The target is a GIY-YIG nuclease family protein from Alphaproteobacteria.

Target sequence: MFFTYMVTNQYLGTLYTGHTDDLSRRIDEHRNGALPGFSKKYGCTHLVWFELHETRASAFRRERQIKRWNRAWKIRLIKKLNPKWDDLYPKLSEAFVYDEQRIFNPARL

Starting binder sequence: LSEAEMRRMLARMLRRIRATRRANEYLRENLGIDPDPPPDDVPDDYADDRPGAAAQDPNAPPPPAPPAAEMFQMLLERFQ

This is the structural model for those sequences.
Amino acid sequence: MFFTYMVTNQYLGTLYTGHTDDLSRRIDEHRNGALPGFSKKYGCTHLVWFELHETRASAFRRERQIKRWNRAWKIRLIKKLNPKWDDLYPKLSEAFVYDEQRIFNPARL
Amino acid sequence: LSEAEMRRMLARMLRRIRATRRANEYLRENLGIDPDPPPDDVPDDYADDRPGAAAQDPNAPPPPAPPAAEMFQMLLERFQ
């Protein structure tokens, strides 16, 4: 499974689209300024949207498609599930911790 | 879908994500291949950009994703 994602610097701000096989690690790299280039230049560190893909080729094609979209189409895609542009990284990180412990109906303590 | 069915779907997705991560870790550690290179320096659209090769009507819906592509974000938001 692979991801296509968008990061931003603020609500309705500059967008950067990428793809990865490890979304948590890649977003951590964005947040720490470990990735040179456009996203670092504009401070794009907040995850506002992502999509799960079965293959790298599919995630890459989606990334390239979205990079060519006008801003209105990108905003509409984000708005569908994340209208407030909440940073999705904390929830994503929590989900992977939960997965490592138990996913199916963990004992509700 | 029931809550139990949605939880099982999320669990399956997370197992598949983990399997891909393990396979790619093997490539990095044993073959020196980075299957997940850093993102390139190709910028996204800016506010003053012109439409690309095909005109993009801002009032038209964008091209759709594959059927299950956004399901993972939706399930994570539900079961946070």

All structures and binding changes here are computational predictions, not laboratory measurements.

## Step 1

The binder mutant Asp36→Glu shows diminished predicted binding. Asp36, in the binder's long loop, hydrogen-bonds to target Thr20 and forms salt bridges with target Arg25, Arg26 and Arg56. Glutamate keeps the charge and adds a methylene, but the variant cannot be placed reliably, so contacts offer no explanation. The starting design remains the baseline.

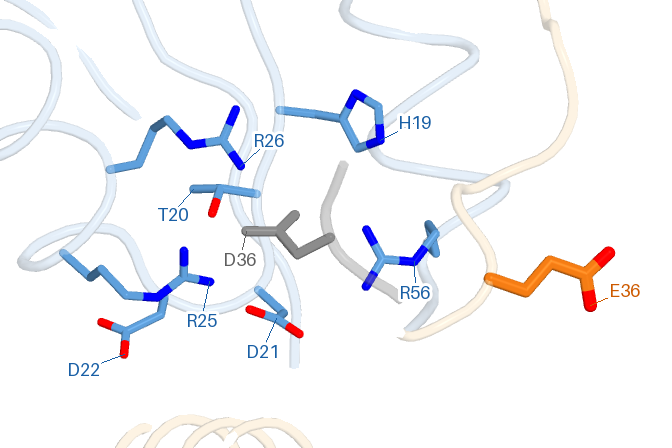
Asp36→Glu overlaid on the earlier pose, with the old side chain gray, the new one orange and target residues, including Arg25, Arg26 and Arg56, blue. Dashes in these pictures mark polar contacts in a single prediction; the discussion ignores those that don't recur across predictions.

## Step 2

The predicted affinity of the Leu14→Arg, Thr20→Asn, Pro39→Asp variant comes out behind the baseline. In the first helix, Leu14 lies against target Phe96 and Ile103, and Thr20 hydrogen-bonds to the target's Met1 backbone. Loop residue Pro39 meets target Tyr16, Arg26 and Leu35. Charging two nonpolar contacts may be costly, but the pose is uncertain and no mutation is isolated. All are dropped.

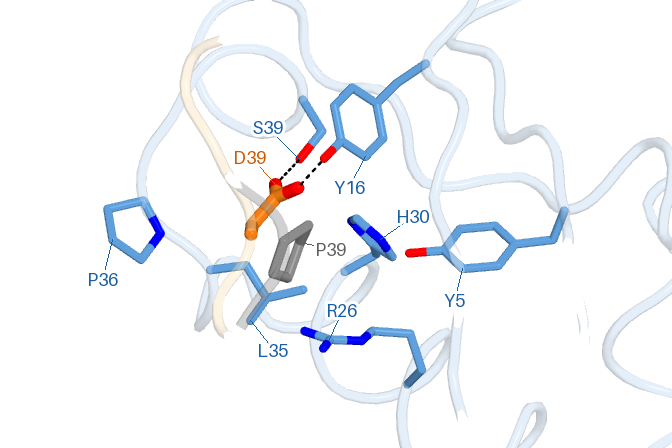
Pro39→Asp near target Tyr16, Arg26 and Leu35.

## Step 3

In the presence of Ile17→Tyr, predicted binding appears greatly diminished. Ile17, in the first helix, occupies a hydrophobic patch of target Met1, Phe3, Leu52 and Phe96. Tyrosine is larger and carries a hydroxyl, but without a dependable pose the cause of the drop stays open. Ile17 is retained.

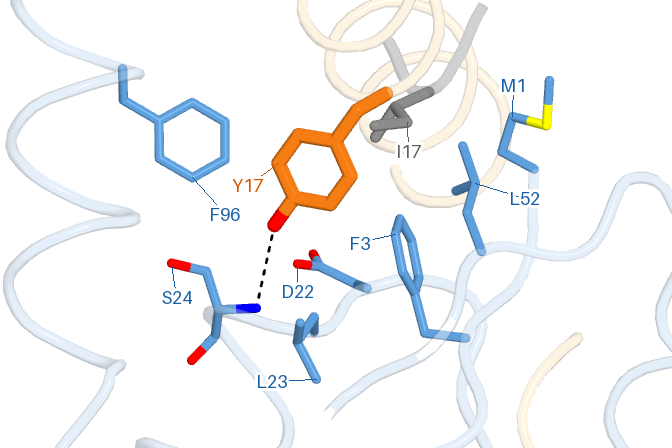
Ile17→Tyr near target Met1, Phe3, Leu52 and Phe96.

## Step 4

Introduced into this binder, Tyr46→Asp is a neutral change for predicted binding. This loop position trades ring packing against target Phe38 for salt bridges with target Arg71 and Lys74, while a few contacts elsewhere lapse. Gains and losses seem to cancel, and the baseline stands.

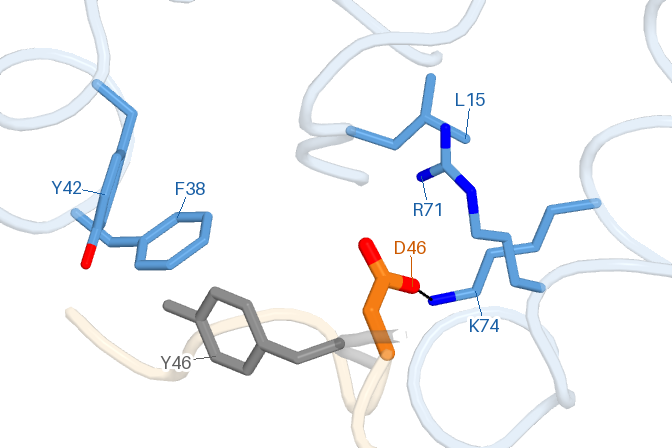
Tyr46→Asp beside target Phe38, Arg71 and Lys74.

## Step 5

The double mutant Leu14→His, Pro63→Met shows sharply diminished predicted binding. Besides replacing the leucine that covers target Phe96 and Ile103, it removes a loop proline resting on target Trp69 and Trp73. Proline stiffens a loop and stacks well on aromatic rings, so either loss could matter. No trustworthy pose emerges, and neither mutation is kept.

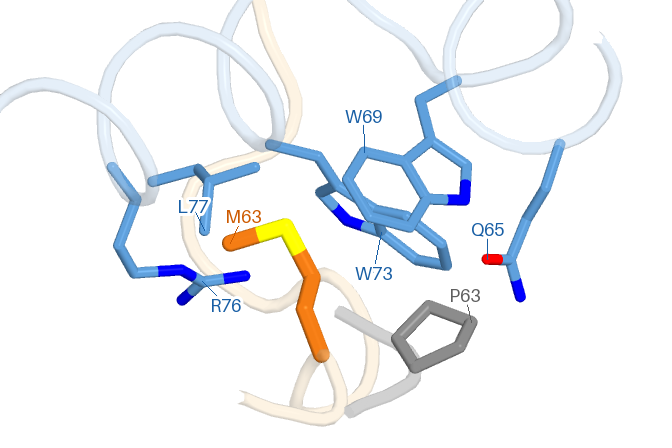
Pro63→Met near target Trp69 and Trp73.

## Step 6

The computed affinity of the Glu77→Leu variant comes out ahead. In the binder's last helix, Glu77 forms a salt bridge with target Lys91; leucine instead nestles against Lys91 and target Leu81. Binder Phe72 also reaches target Leu92. Nonpolar packing is probably worth more here than the ion pair. This becomes the baseline.

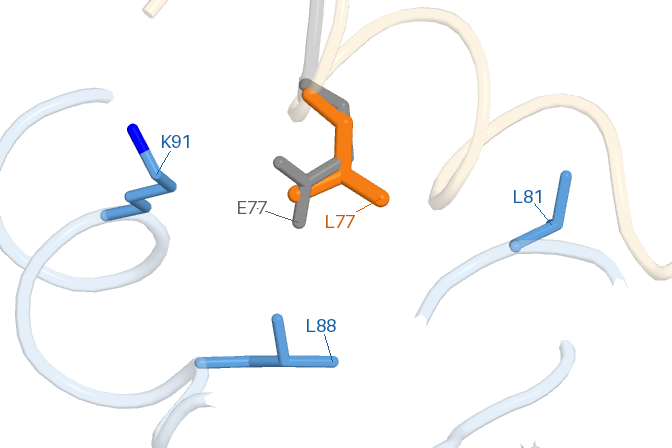
Glu77→Leu with target Leu81, Leu88 and Lys91.

## Step 7

With Arg50→Pro present, modelled binding appears unaffected. Loop residue Arg50 touches target Arg68 and hydrogen-bonds to its backbone. Proline gives up that bond but contacts both Arg68 and target Trp69, apparently an even exchange. Arg50 stays.

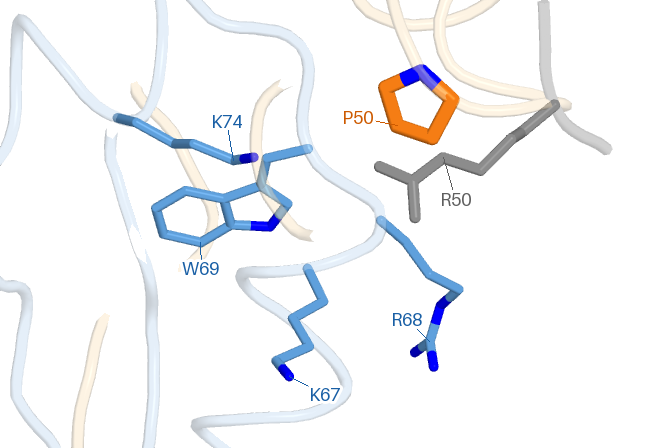
Arg50→Pro beside target Arg68 and Trp69.

## Step 8

Together, Gln56→Glu, Ala60→Arg and Ala65→Arg are a setback for predicted binding. In the loop, Gln56 hydrogen-bonds to the backbone of target Arg68 and Asn70 and lies against target Trp69 and Trp73. Glutamate, lacking the amide donor, only grazes Asn70. Arg60 loses a backbone bond to target Arg76, while Arg65 gains a salt bridge with target Glu51. Neighboring prolines also lose contacts, suggesting a loosened loop, though the blame cannot be apportioned. The set is discarded.

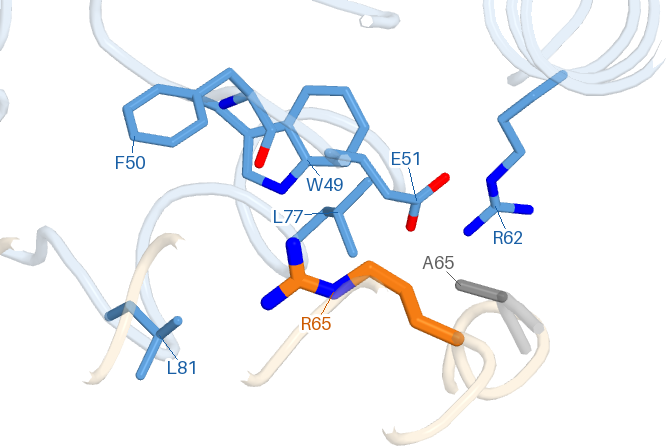
Ala65→Arg near target Glu51 and Leu77.

## Step 9

The mutant Asp41→Lys, Arg50→Asp, Gln73→Arg shows diminished computed binding. In the loop, Lys41 loses aspartate's hold on target Gly37 and the Phe38 backbone, and Asp50 scarcely reaches target Arg68. In the last helix, Arg73 keeps glutamine's hydrogen bond to the target's Phe50 backbone but puts a charge among target Trp49, Phe50 and Leu81. Any of these could contribute, and none is carried forward.

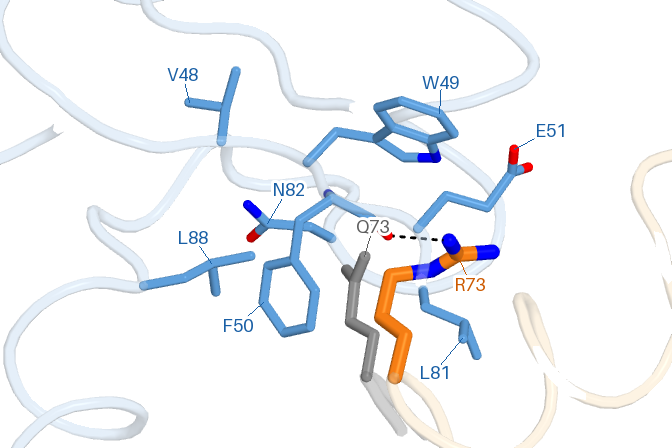
Gln73→Arg among target Trp49, Phe50 and Leu81.

## Step 10

The predicted affinity of the Met13→Trp variant comes out even with the baseline. Both side chains reach from the first helix to target Leu52. The larger ring finds no new partner, and binder Arg18 loses its salt bridge to target Asp99. Met13 stays.

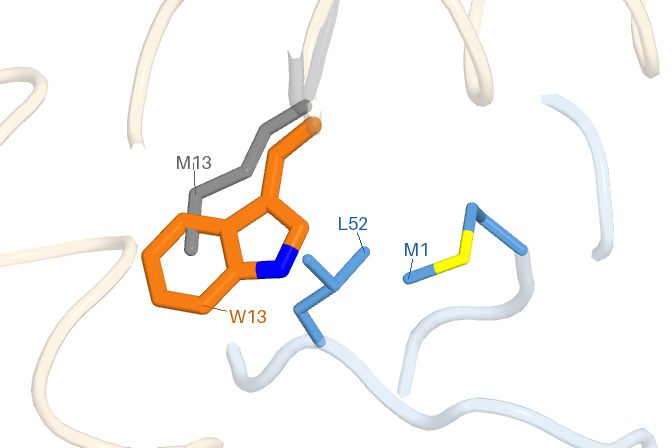
Met13→Trp beside target Met1 and Leu52.

## Step 11

In the presence of Gln73→Leu, predicted binding appears enhanced. Leucine surrenders the hydrogen bond to the target's Phe50 backbone but still sits against target Phe50, Leu81 and Leu88. This hydrophobic surface probably suits a hydrocarbon side chain better than an amide. Leu73 joins Leu77, one helical turn away, in the baseline.

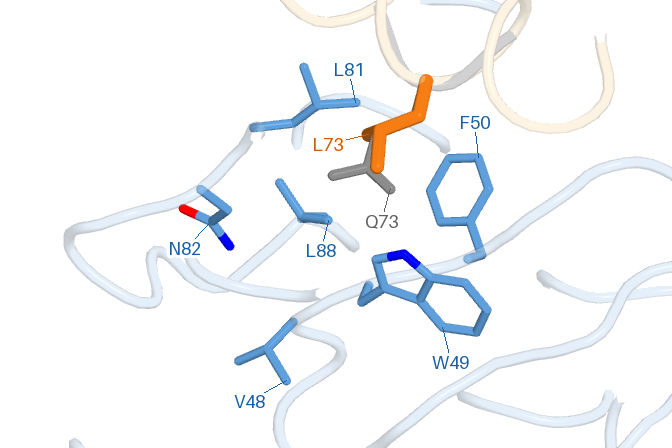
Gln73→Leu against target Phe50, Leu81 and Leu88.

## Step 12

Introduced into the present baseline, Asp36→Glu is a neutral change for modelled binding. Glutamate keeps the hydrogen bond to target Thr20 and the salt bridges to target Arg25, Arg26 and Arg56. It adds packing on Arg56 but loses a backbone bond to Arg26. The longer acid evidently can fit, so the loss in step 1 seems to depend on the surrounding sequence. Asp36 is retained.

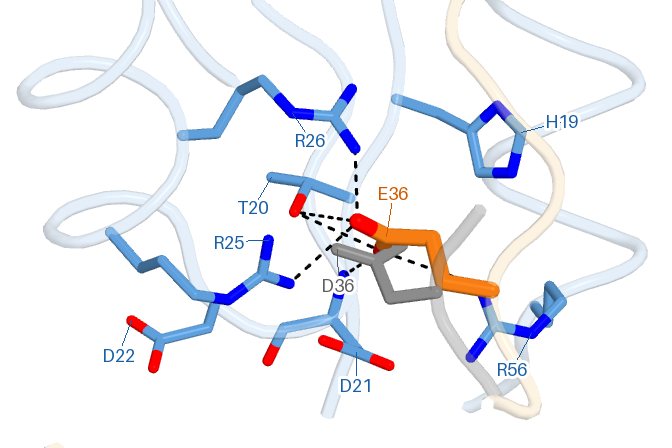
Asp36→Glu with target Thr20, Arg25, Arg26 and Arg56.

## Step 13

The mutant Asp41→Asn shows preserved predicted binding. Like aspartate, asparagine touches target Gly37 and hydrogen-bonds to the target's Phe38 backbone. A short hydrogen-bonding side chain appears sufficient here, charged or not. The baseline is unchanged.

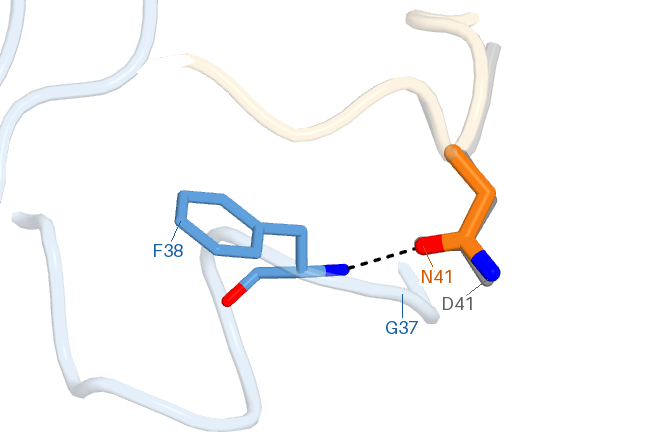
Asp41→Asn beside target Gly37 and Phe38.

## Step 14

The computed affinity of the Asp57→Lys variant comes out behind. This loop residue's backbone hydrogen bond shifts from target Trp73 to Asn70, and distant binder Arg18 loses contacts with target Phe96 and Asp99. Asp57 has no salt bridge to lose, but its charge may complement this basic stretch of the target or help shape the loop. It stays.

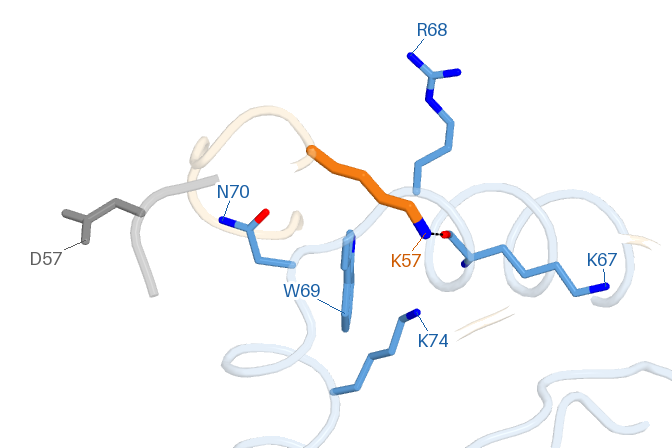
Asp57→Lys near target Lys67, Arg68, Asn70 and Lys74, with the old binder superimposed on the new pose.

## Step 15

With Ala11→Glu, Arg16→Val and Asp57→Leu present, predicted binding appears strongly diminished. In the first helix, Glu11 loses alanine's faint contact with target Asp99 and Arg102, and Val16 still touches target Met1 but forfeits arginine's salt bridge to target Glu54. Leu57 loses the backbone bond to target Trp73. Removing Asp57 again accompanies a decline, though the other mutations may share responsibility. All are dropped.

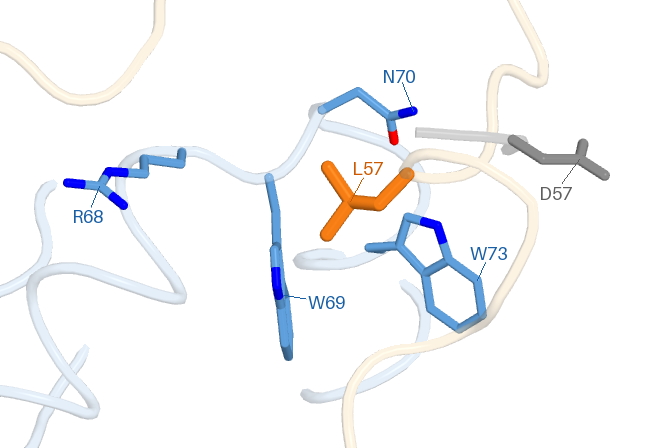
Asp57→Leu near target Arg68, Trp69, Asn70 and Trp73, with the old binder superimposed on the new pose.

## Step 16

Introduced together, Ile17→Tyr and Gly52→Glu are an improvement for predicted binding. Tyr17 keeps isoleucine's contacts with target Met1, Phe3 and Phe96, leaves target Leu52 and hydrogen-bonds to the target's Ser24 backbone. In the short middle helix, where glycine has no lasting partner, Glu52 forms a salt bridge with target Arg68.

Tyrosine fares poorly in step 3, but both Glu52 and the two leucines are new since then, so the reversal cannot be assigned to one change. Both mutations enter the baseline.

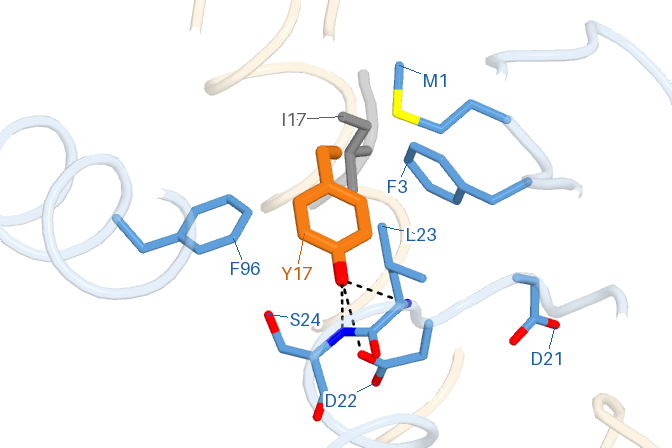
Ile17→Tyr with target Met1, Phe3, Ser24 and Phe96.

## Step 17

The loop mutant Asp36→Glu, Val42→Gly, Tyr46→Asp shows enhanced predicted binding. Glu36 keeps the salt bridges to target Arg26 and Arg56 and adds one to Arg25, which Asp36 misses in this baseline. Gly42 relinquishes valine's contacts with target Lys67, against which binder Asp40 now packs. Asp46 touches target Phe38, whereas tyrosine contacts target Thr14, Leu15 and Arg71.

Neither acidic substitution helps alone in earlier backgrounds, and Gly42 is never tested alone. Added flexibility may let the loop settle, but the credit belongs to the set, which is adopted.

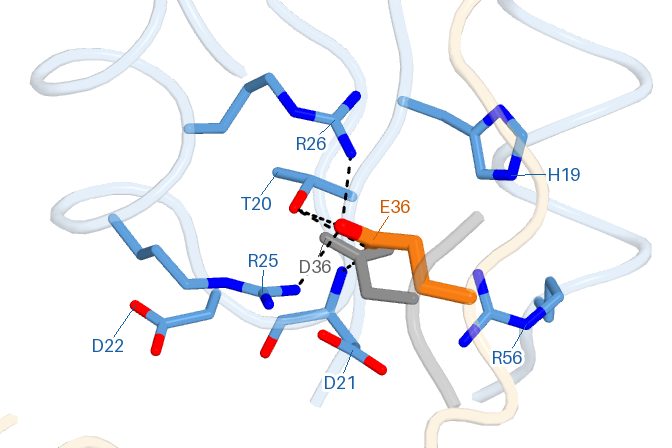
Asp36→Glu with target Thr20, Arg25, Arg26 and Arg56.

## Final design and interface preferences

The best design is that of step 17, combining Ile17→Tyr, Asp36→Glu, Val42→Gly, Tyr46→Asp, Gly52→Glu, Gln73→Leu and Glu77→Leu. Its interface is modelled with confidence, and its predicted binding is far better than the starting binder's.

Final binder sequence: LSEAEMRRMLARMLRRYRATRRANEYLRENLGIDPEPPPDDGPDDDADDRPEAAAQDPNAPPPPAPPAAEMFLMLLLRFQ

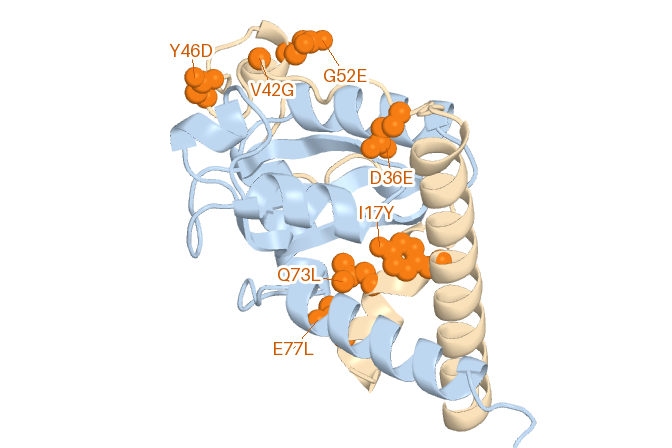
The final complex, with the target pale blue, the binder pale orange and the mutated side chains as orange spheres.

The predictions most clearly favor nonpolar side chains on the binder's last helix. Leucines at 73 and 77 each help as single mutations, and with Phe72 and Leu76 they cover target Phe50, Leu81, Leu88 and Lys91. On the first helix, position 17 needs a hydrophobic body against target Met1 and Phe3, with tyrosine favored only in the later context.

Across the middle of the binder, the favored design offers acids to the target's basic residues: Glu36 to Arg25, Arg26 and Arg56; Asp40 to Arg64 and Lys67; Asp44 and Asp45 to Lys74; and Glu52 to Arg68. Binder Gln56, Pro62 and Pro63 lie against target Trp69 and Trp73.

The predictions argue against lysine in place of Asp57. Replacing Leu14, Arg16, Pro39, Gln56 or Pro63 also looks risky, although that evidence comes only from combined mutations. Extra bulk at 13 brings no predicted gain, and substitutions at 17 and 36 need judging afresh whenever the rest of the binder changes.